User: The target is a TonB C-terminal domain-containing protein from Pandoraea, and the binder is an antibody Fv.

Target: MPNPLVSYVVDEHAGVRDVVLKQSSGSDALDEAALTAVIDISCTRPAMDHSGYAWPYAITTEVKFGFR

Starting antibody: VH: EVQLVESGPALVKPTQTLTLTCSFSGFSLSSSSIELSWIRQPPGKALEWLALISLRRSSDYITYSSSLKTRLTISKDTSKSQVVLTMTNMDPVDTATYYCARTNSGGSPLPTNFDLWGRGTLVTVSS VL: QPVLTQPPSASGTPGQRVTISCSGSSSNVGVRGFSWYQQVPGTAPKLLIYGSSKRPSGVPDRFSGSKSATSASLAISGLQSEDEADYYCAATDLSRSLERVFGGGTKLTVL

Computed backbone of the complex, before any changes:
């Protein structure tokens, strides 16, 4: 089973928005867990130019699960 | 008691920016299980969901209606127990009752259960 | 094409059973279920059903809900005159930014 792929945007205030499930794992439970984990990301930073102006940017990530 | 109260201007001119405040009380921010949404209803028409923000401990989680997202900004101030919606470039078709509503999601972004609603505030957009 | 489609109206007589449908546009809508709302004119909506079939405390058991594939159904048995209201379904759409979607609403008339 593929790991789910989730995309999201870090906004100019370091918030998370525009969360999208790009690739399903084939399991609704794993997909929901992946979406929930992305929403709970705690260490985001906005992209900044040299003037300190913040820009939103998109990230796509594979969410990996340990089954122990 | 648990409640939500919307506030903002009753009248806005076309092209102006609308700012609405939802004041919430009577529930704890002990987990990431609470989301607050803005929902509007033009007179005699259907409900339309606009935006949500999650009252999480770390990062804010935000989702906007895809058709309106370039005009919307949602934010929170948990120290004041408030959520604020800003909508730019208002037009007469945006005349509606605007509601604040709560979802108790259990931490998941997938459930849709607006279990608490404010009474709504009518915003009229007219020259 | 709307993401959630409801009939614009429904009707019944007191004591009858009435159903209101809500059709999702794809399998990405309502994965964790549908919710239903009653709105009496001039008031805010009230949650009737969540998770497709669960009733919150205080909602009479004559209101019931079900899901089949991408569609949901609200049933009202023992129809009463105070059930005359607008009814909306809602769900989360996975195909976009997890946005919430309402159906177009169904005006229920009790004859």

What is the site like?

Reply: It spans a strand region carrying target Val16, Asp18, Val19 and Leu21, and a helix where hydrophobic Leu35 and Ile39 lie among acidic Asp28, Glu32 and Asp40. All structures and outcomes here are computed by a model, not measured in an experiment. Antibody residues are marked heavy or light and numbered sequentially along each chain.

User: What do heavy S58N, light V31I and light L94V do together?

Reply: Heavy Ser58 rests on target Ser42, light Val31 meets Asp28, and light Leu94 grazes Leu35. The variant ranks about level with the parent sequence, meaning the best design so far, and is not kept. Light Val94 packs against target Leu21 and Leu35, while heavy Arg56 leaves Ile39, so gains may offset losses.

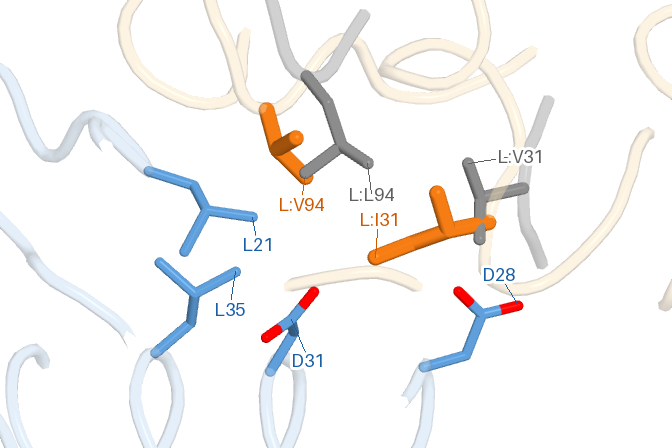
Light L94V and V31I near target Leu21, Asp28, Asp31 and Leu35, with old side chains gray, new ones orange and target residues blue. Dashes in these pictures mark polar contacts in a single prediction; some don't hold up in repeat predictions, and the text doesn't count them.

User: What about heavy Y61W with P109E?

Reply: Heavy Tyr61 in CDR-H2 touches target Val19 and Ile39; heavy Pro109 in CDR-H3 covers Leu35, Thr36 and Ile39. The pair ranks far lower, with no reliable placement. Extra bulk or charge may disrupt this largely hydrophobic patch.

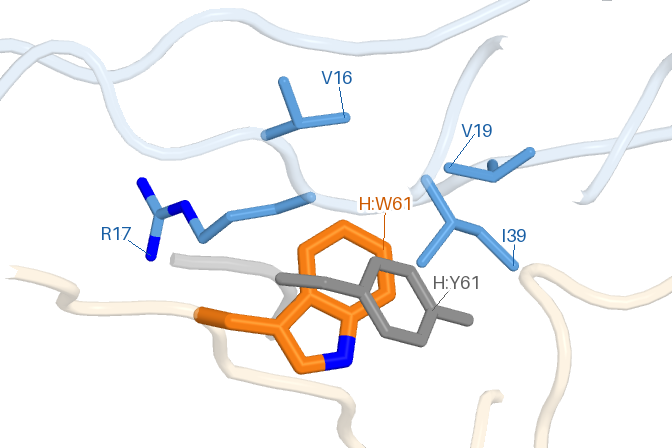
Heavy Y61W near target Val16, Arg17, Val19 and Ile39.

User: And light V31I alone?

Reply: Light Val31, in CDR-L1, lies against target Asp28. The swap is predicted to be harmless, without improving on the parent sequence. Isoleucine keeps that contact, suggesting room for another carbon.

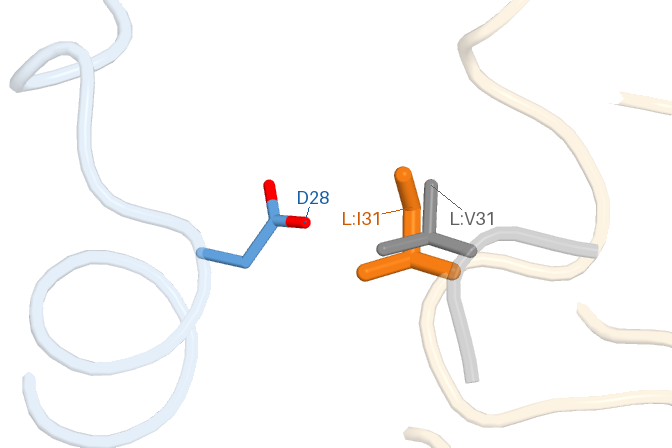
Light V31I beside target Asp28.

User: How does heavy L110N with light R32S fare?

Reply: Heavy Leu110 contacts target Glu32 and Leu35, and light Arg32 forms a salt bridge with Glu32. By the model, this variant is far less likely to bind. Its pose is uncertain; losing hydrophobic packing, charge pairing or both could be responsible.

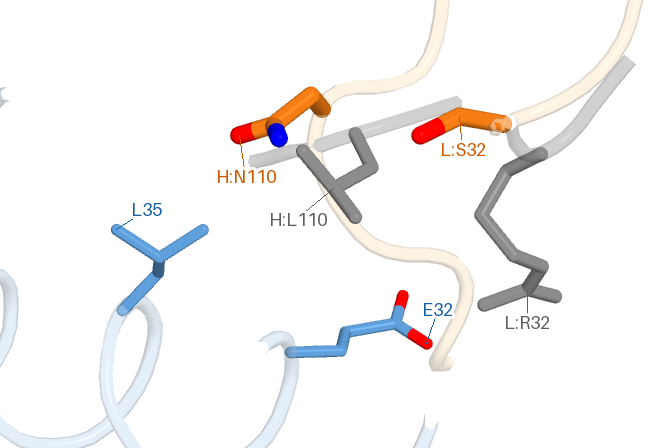
Heavy L110N and light R32S overlaid on the earlier pose, near target Glu32 and Leu35.

User: What about heavy D60N with Y61L?

Reply: Heavy Asp60 makes a backbone hydrogen bond with target Val16, and heavy Tyr61 spans Val19 and Ile39. The variant ranks lower. Heavy Asn60 adds bonds to target Ala14 and Thr44, but heavy Leu61 reaches only Ile39, and heavy Arg56 and Ser58 lose packing. The ring's reach may matter, though neither swap is isolated.

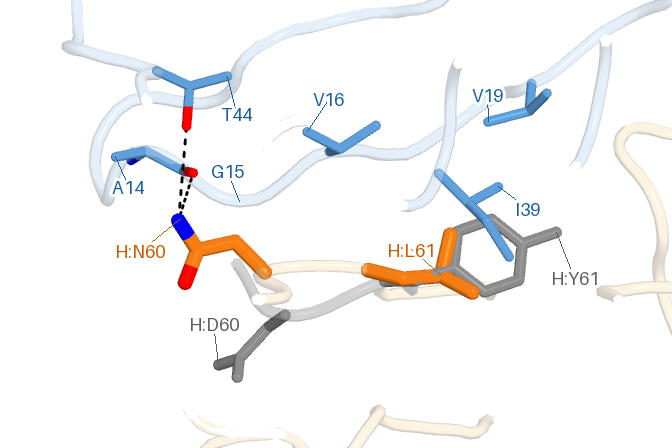
Heavy D60N and Y61L near target Ala14, Val16, Val19, Ile39 and Thr44.

User: And heavy P109R?

Reply: Heavy Pro109 sits on the target helix at Leu35, Thr36 and Ile39. The swap is predicted to be very harmful, leaving no dependable pose. A long, charged side chain probably fits poorly where the compact, nonpolar ring sits.

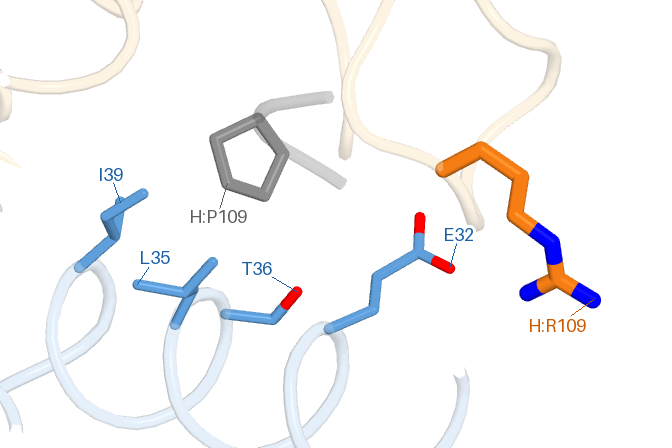
Heavy P109R overlaid on the earlier pose, near target Glu32, Leu35, Thr36 and Ile39.

User: What does heavy S31T do?

Reply: Heavy Ser31, in CDR-H1, has no consistent target contact. The ranking is essentially unchanged, and the parent sequence stays. Threonine finds no partner either, which likely explains the indifference.

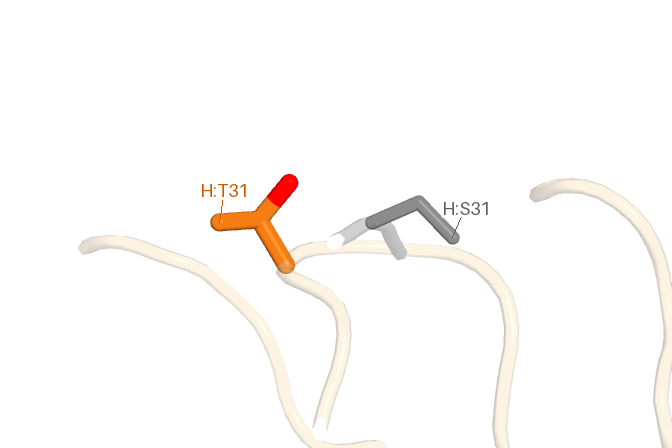
Heavy S31T, with no target residue near enough to draw.

User: And light L98S?

Reply: Light Leu98, in CDR-L3, leans on target Val19. This variant ranks far lower and cannot be placed reliably. Small, polar serine presumably gives up an important hydrophobic contact.

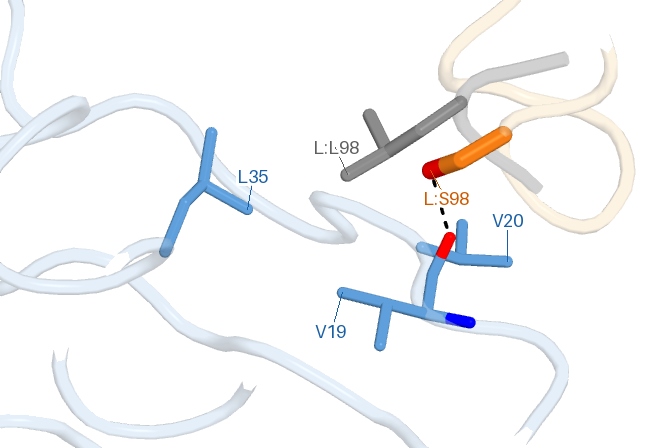
Light L98S near target Val19, Val20 and Leu35.

User: What about heavy S58R with light R96Q and L98Y?

Reply: Heavy Ser58 meets target Ser42, light Arg96 brushes Val19 and Val20, and light Leu98 contacts Val19. Together the swaps are predicted to be very harmful. No clear pose emerges; tyrosine may be too bulky here, but the other swaps could contribute.

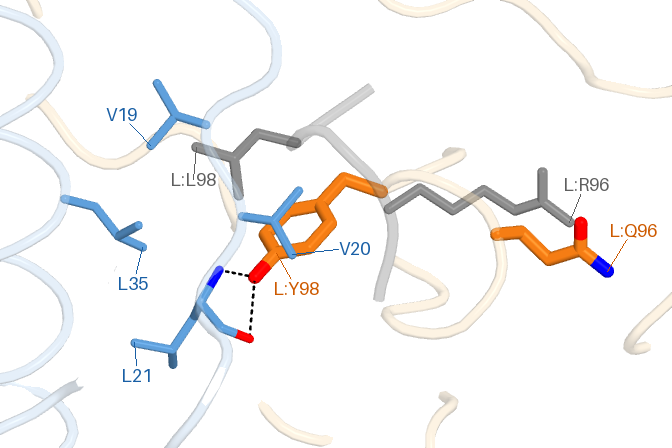
Light L98Y and R96Q near target Val19, Val20, Leu21 and Leu35.

User: How about heavy S32A with light R32V?

Reply: Heavy Ser32 has no regular partner, whereas light Arg32 pairs with target Glu32. The model finds this variant less likely to bind, and its placement is unsettled. The missing salt bridge is the likelier cause.

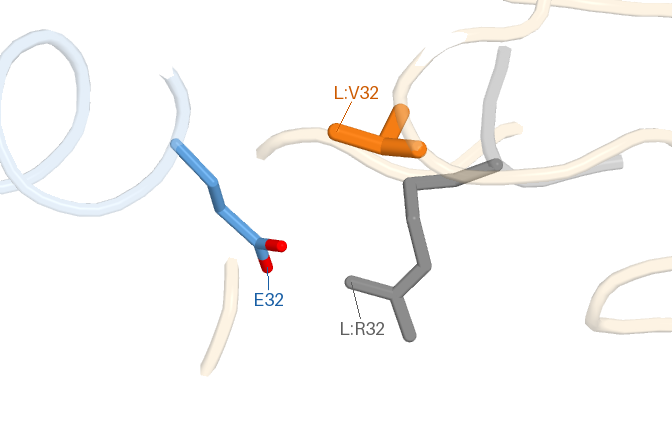
Light R32V beside target Glu32.

User: And light V31E?

Reply: Light Val31 adjoins target Asp28. The variant ranks far lower, without a trustworthy pose. Since isoleucine is tolerated here, repulsion between the two acidic side chains is a plausible explanation.

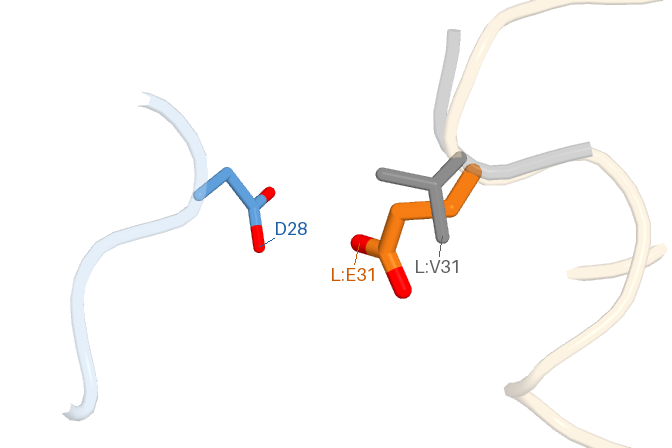
Light V31E overlaid on the earlier pose, beside target Asp28.

User: What about heavy S59N with light N28Y?

Reply: Heavy Ser59 skims target Ala14, Ile41 and Thr44; light Asn28, in CDR-L1, makes no lasting contact. The pair is predicted to be helpful, and this variant becomes the parent sequence. Light Tyr28 reaches target Leu21, while heavy Asn59 remains loosely engaged. Heavy Asp60 gains a hydrogen bond to target Arg17, and heavy Tyr61 adds packing against Val16 and Arg17. Covering Leu21 with an aromatic ring may extend the hydrophobic interface.

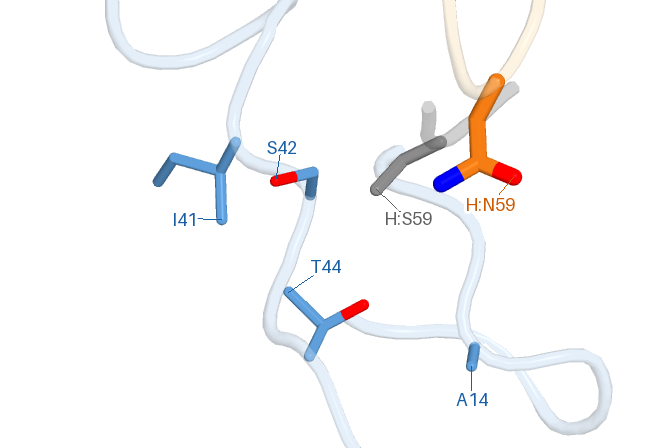
Heavy S59N near target Ala14, Ile41, Ser42 and Thr44.

User: What does light S95R do?

Reply: Light Ser95 only grazes target Val20. The swap is predicted to be harmless but is not carried forward. Arginine hydrogen-bonds to the target backbone at Leu21 and Lys22, so the contacts do not explain the lack of gain.

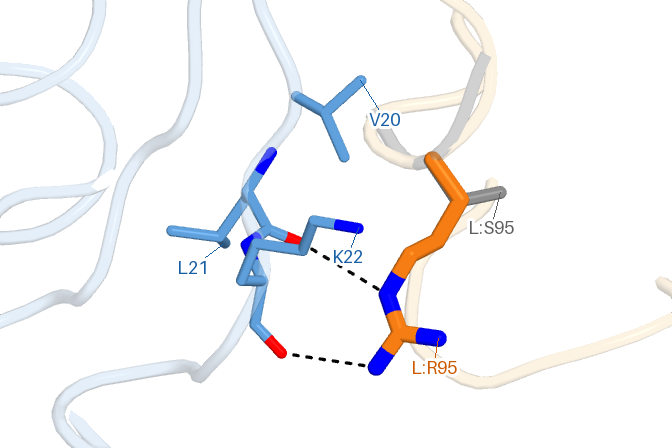
Light S95R near target Val20, Leu21 and Lys22.

User: And light Y28N, restoring asparagine?

Reply: Light Tyr28 rests on target Leu21. The reversal ranks lower, so tyrosine stays. Asparagine loses that contact, and heavy Tyr61 loses some of its own, although heavy Asn59 gains hydrogen bonds. This isolates a benefit from light Tyr28, probably through its packing.

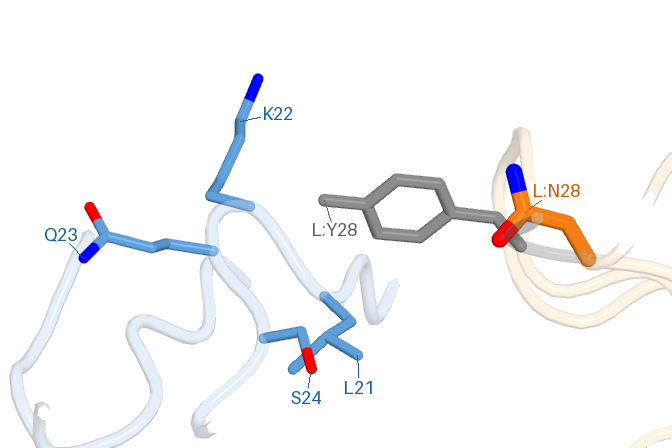
Light Y28N near target Leu21, Lys22, Gln23 and Ser24.

User: What about light L94V alone?

Reply: In the current parent sequence, light Leu94 contacts target Leu21 and Leu35 and shares a backbone hydrogen bond with Leu21. The variant ranks higher and is carried forward. Valine preserves these contacts, and light Tyr28 now also touches target Ser24. The smaller, branched side chain may let the loops settle. The earlier combination containing this swap shows no gain, so context probably matters.

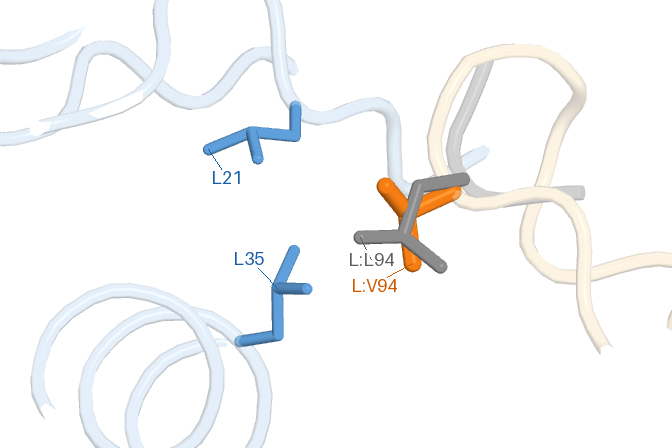
Light L94V near target Leu21 and Leu35.

User: How about heavy S58R with light V31I and S97R?

Reply: Heavy Ser58 touches target Ser42, and light Val31 touches Asp28. Light Ser97 meets target Asp18 and bonds to Val19, backbone to backbone. By the model, this variant is more likely to bind, and it becomes the parent sequence. Light Arg97 forms a salt bridge with target Asp18, heavy Arg58 stays on Ser42, and light Ile31 brushes Asp28 and Asp31. The new charge pair is a plausible reason, though no variant isolates it.

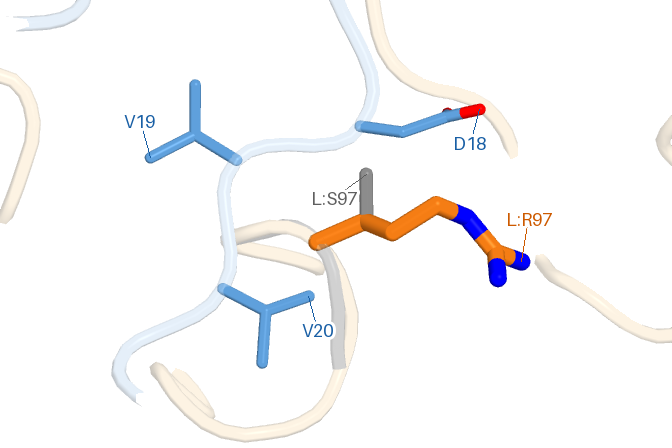
Light S97R near target Asp18, Val19 and Val20.

User: And heavy R56N and R58Y with light I31R?

Reply: Heavy Arg56 lies against target Ile39 and pairs with Asp40, heavy Arg58 meets Ser42, and light Ile31 skims Asp28 and Asp31. The combination is predicted to be very harmful, with no reliable pose. Losing the Asp40 salt bridge may contribute, as may the larger side chain at light 31.

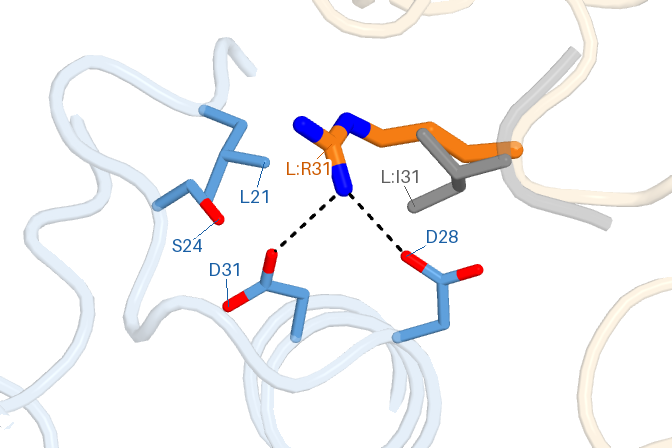
Light I31R near target Leu21, Ser24, Asp28 and Asp31.

User: What about heavy R58S with S108Y?

Reply: Heavy Arg58 contacts target Ser42, and heavy Ser108 hydrogen-bonds to Glu32. The variant ranks far lower. Heavy Ser58 still reaches target Ser42, but heavy Tyr108 finds no stable partner, and light Tyr28 loses a hydrogen bond to Ser24. Tyrosine may be too large to replace serine's short polar link, though the two swaps are not separated.

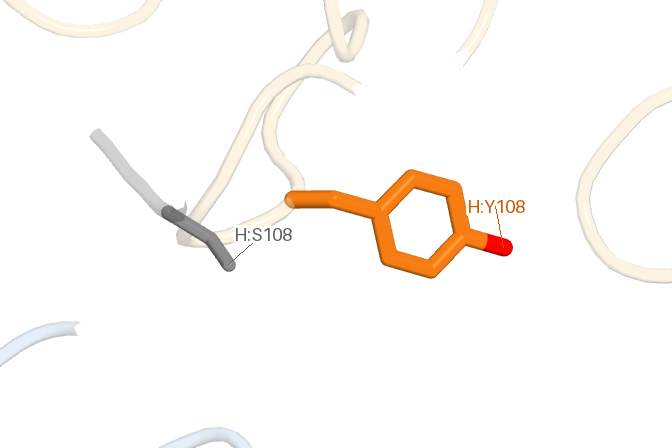
Heavy S108Y, with the old binder overlaid on the new pose and no target residue near enough to draw.

User: Which design is best overall?

Reply: The one carrying heavy S58R and S59N with light N28Y, V31I, L94V and S97R. It ranks far higher than the start, and its interface is predicted with moderate confidence.

Final antibody: VH: EVQLVESGPALVKPTQTLTLTCSFSGFSLSSSSIELSWIRQPPGKALEWLALISLRRRNDYITYSSSLKTRLTISKDTSKSQVVLTMTNMDPVDTATYYCARTNSGGSPLPTNFDLWGRGTLVTVSS VL: QPVLTQPPSASGTPGQRVTISCSGSSSYVGIRGFSWYQQVPGTAPKLLIYGSSKRPSGVPDRFSGSKSATSASLAISGLQSEDEADYYCAATDVSRRLERVFGGGTKLTVL

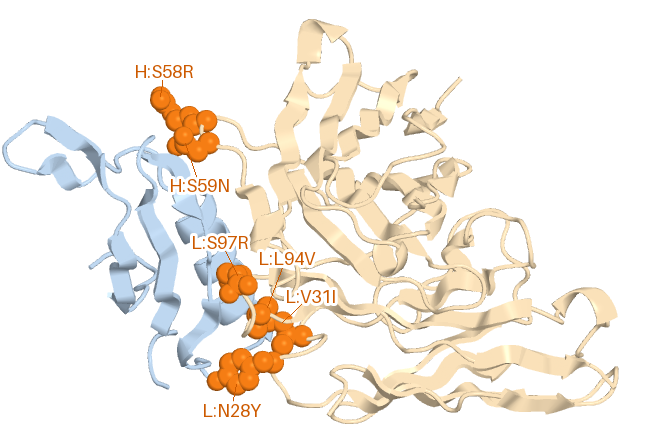
The final complex, with the target pale blue, the binder pale orange and side chains that differ from the start as orange spheres.

User: What does this target want from a binder?

Reply: The predictions favor hydrophobic cover over target Val19, Leu21, Leu35 and Ile39. That means tyrosines at heavy 61 and light 28, compact heavy Pro109 and light Val94, and leucines at heavy 110 and light 98. Around that patch, they favor partners for the target's acids: heavy Arg56 for Asp40, light Arg97 for Asp18, and light Arg32 plus small, polar heavy Ser108 for Glu32. Several of these preferences rest only on contacts and combined swaps.

Single swaps argue most clearly against arginine at heavy 109, serine at light 98, glutamate at light 31 and losing the ring at light 28. Extra hydrogen bonds alone do not reliably improve predicted binding.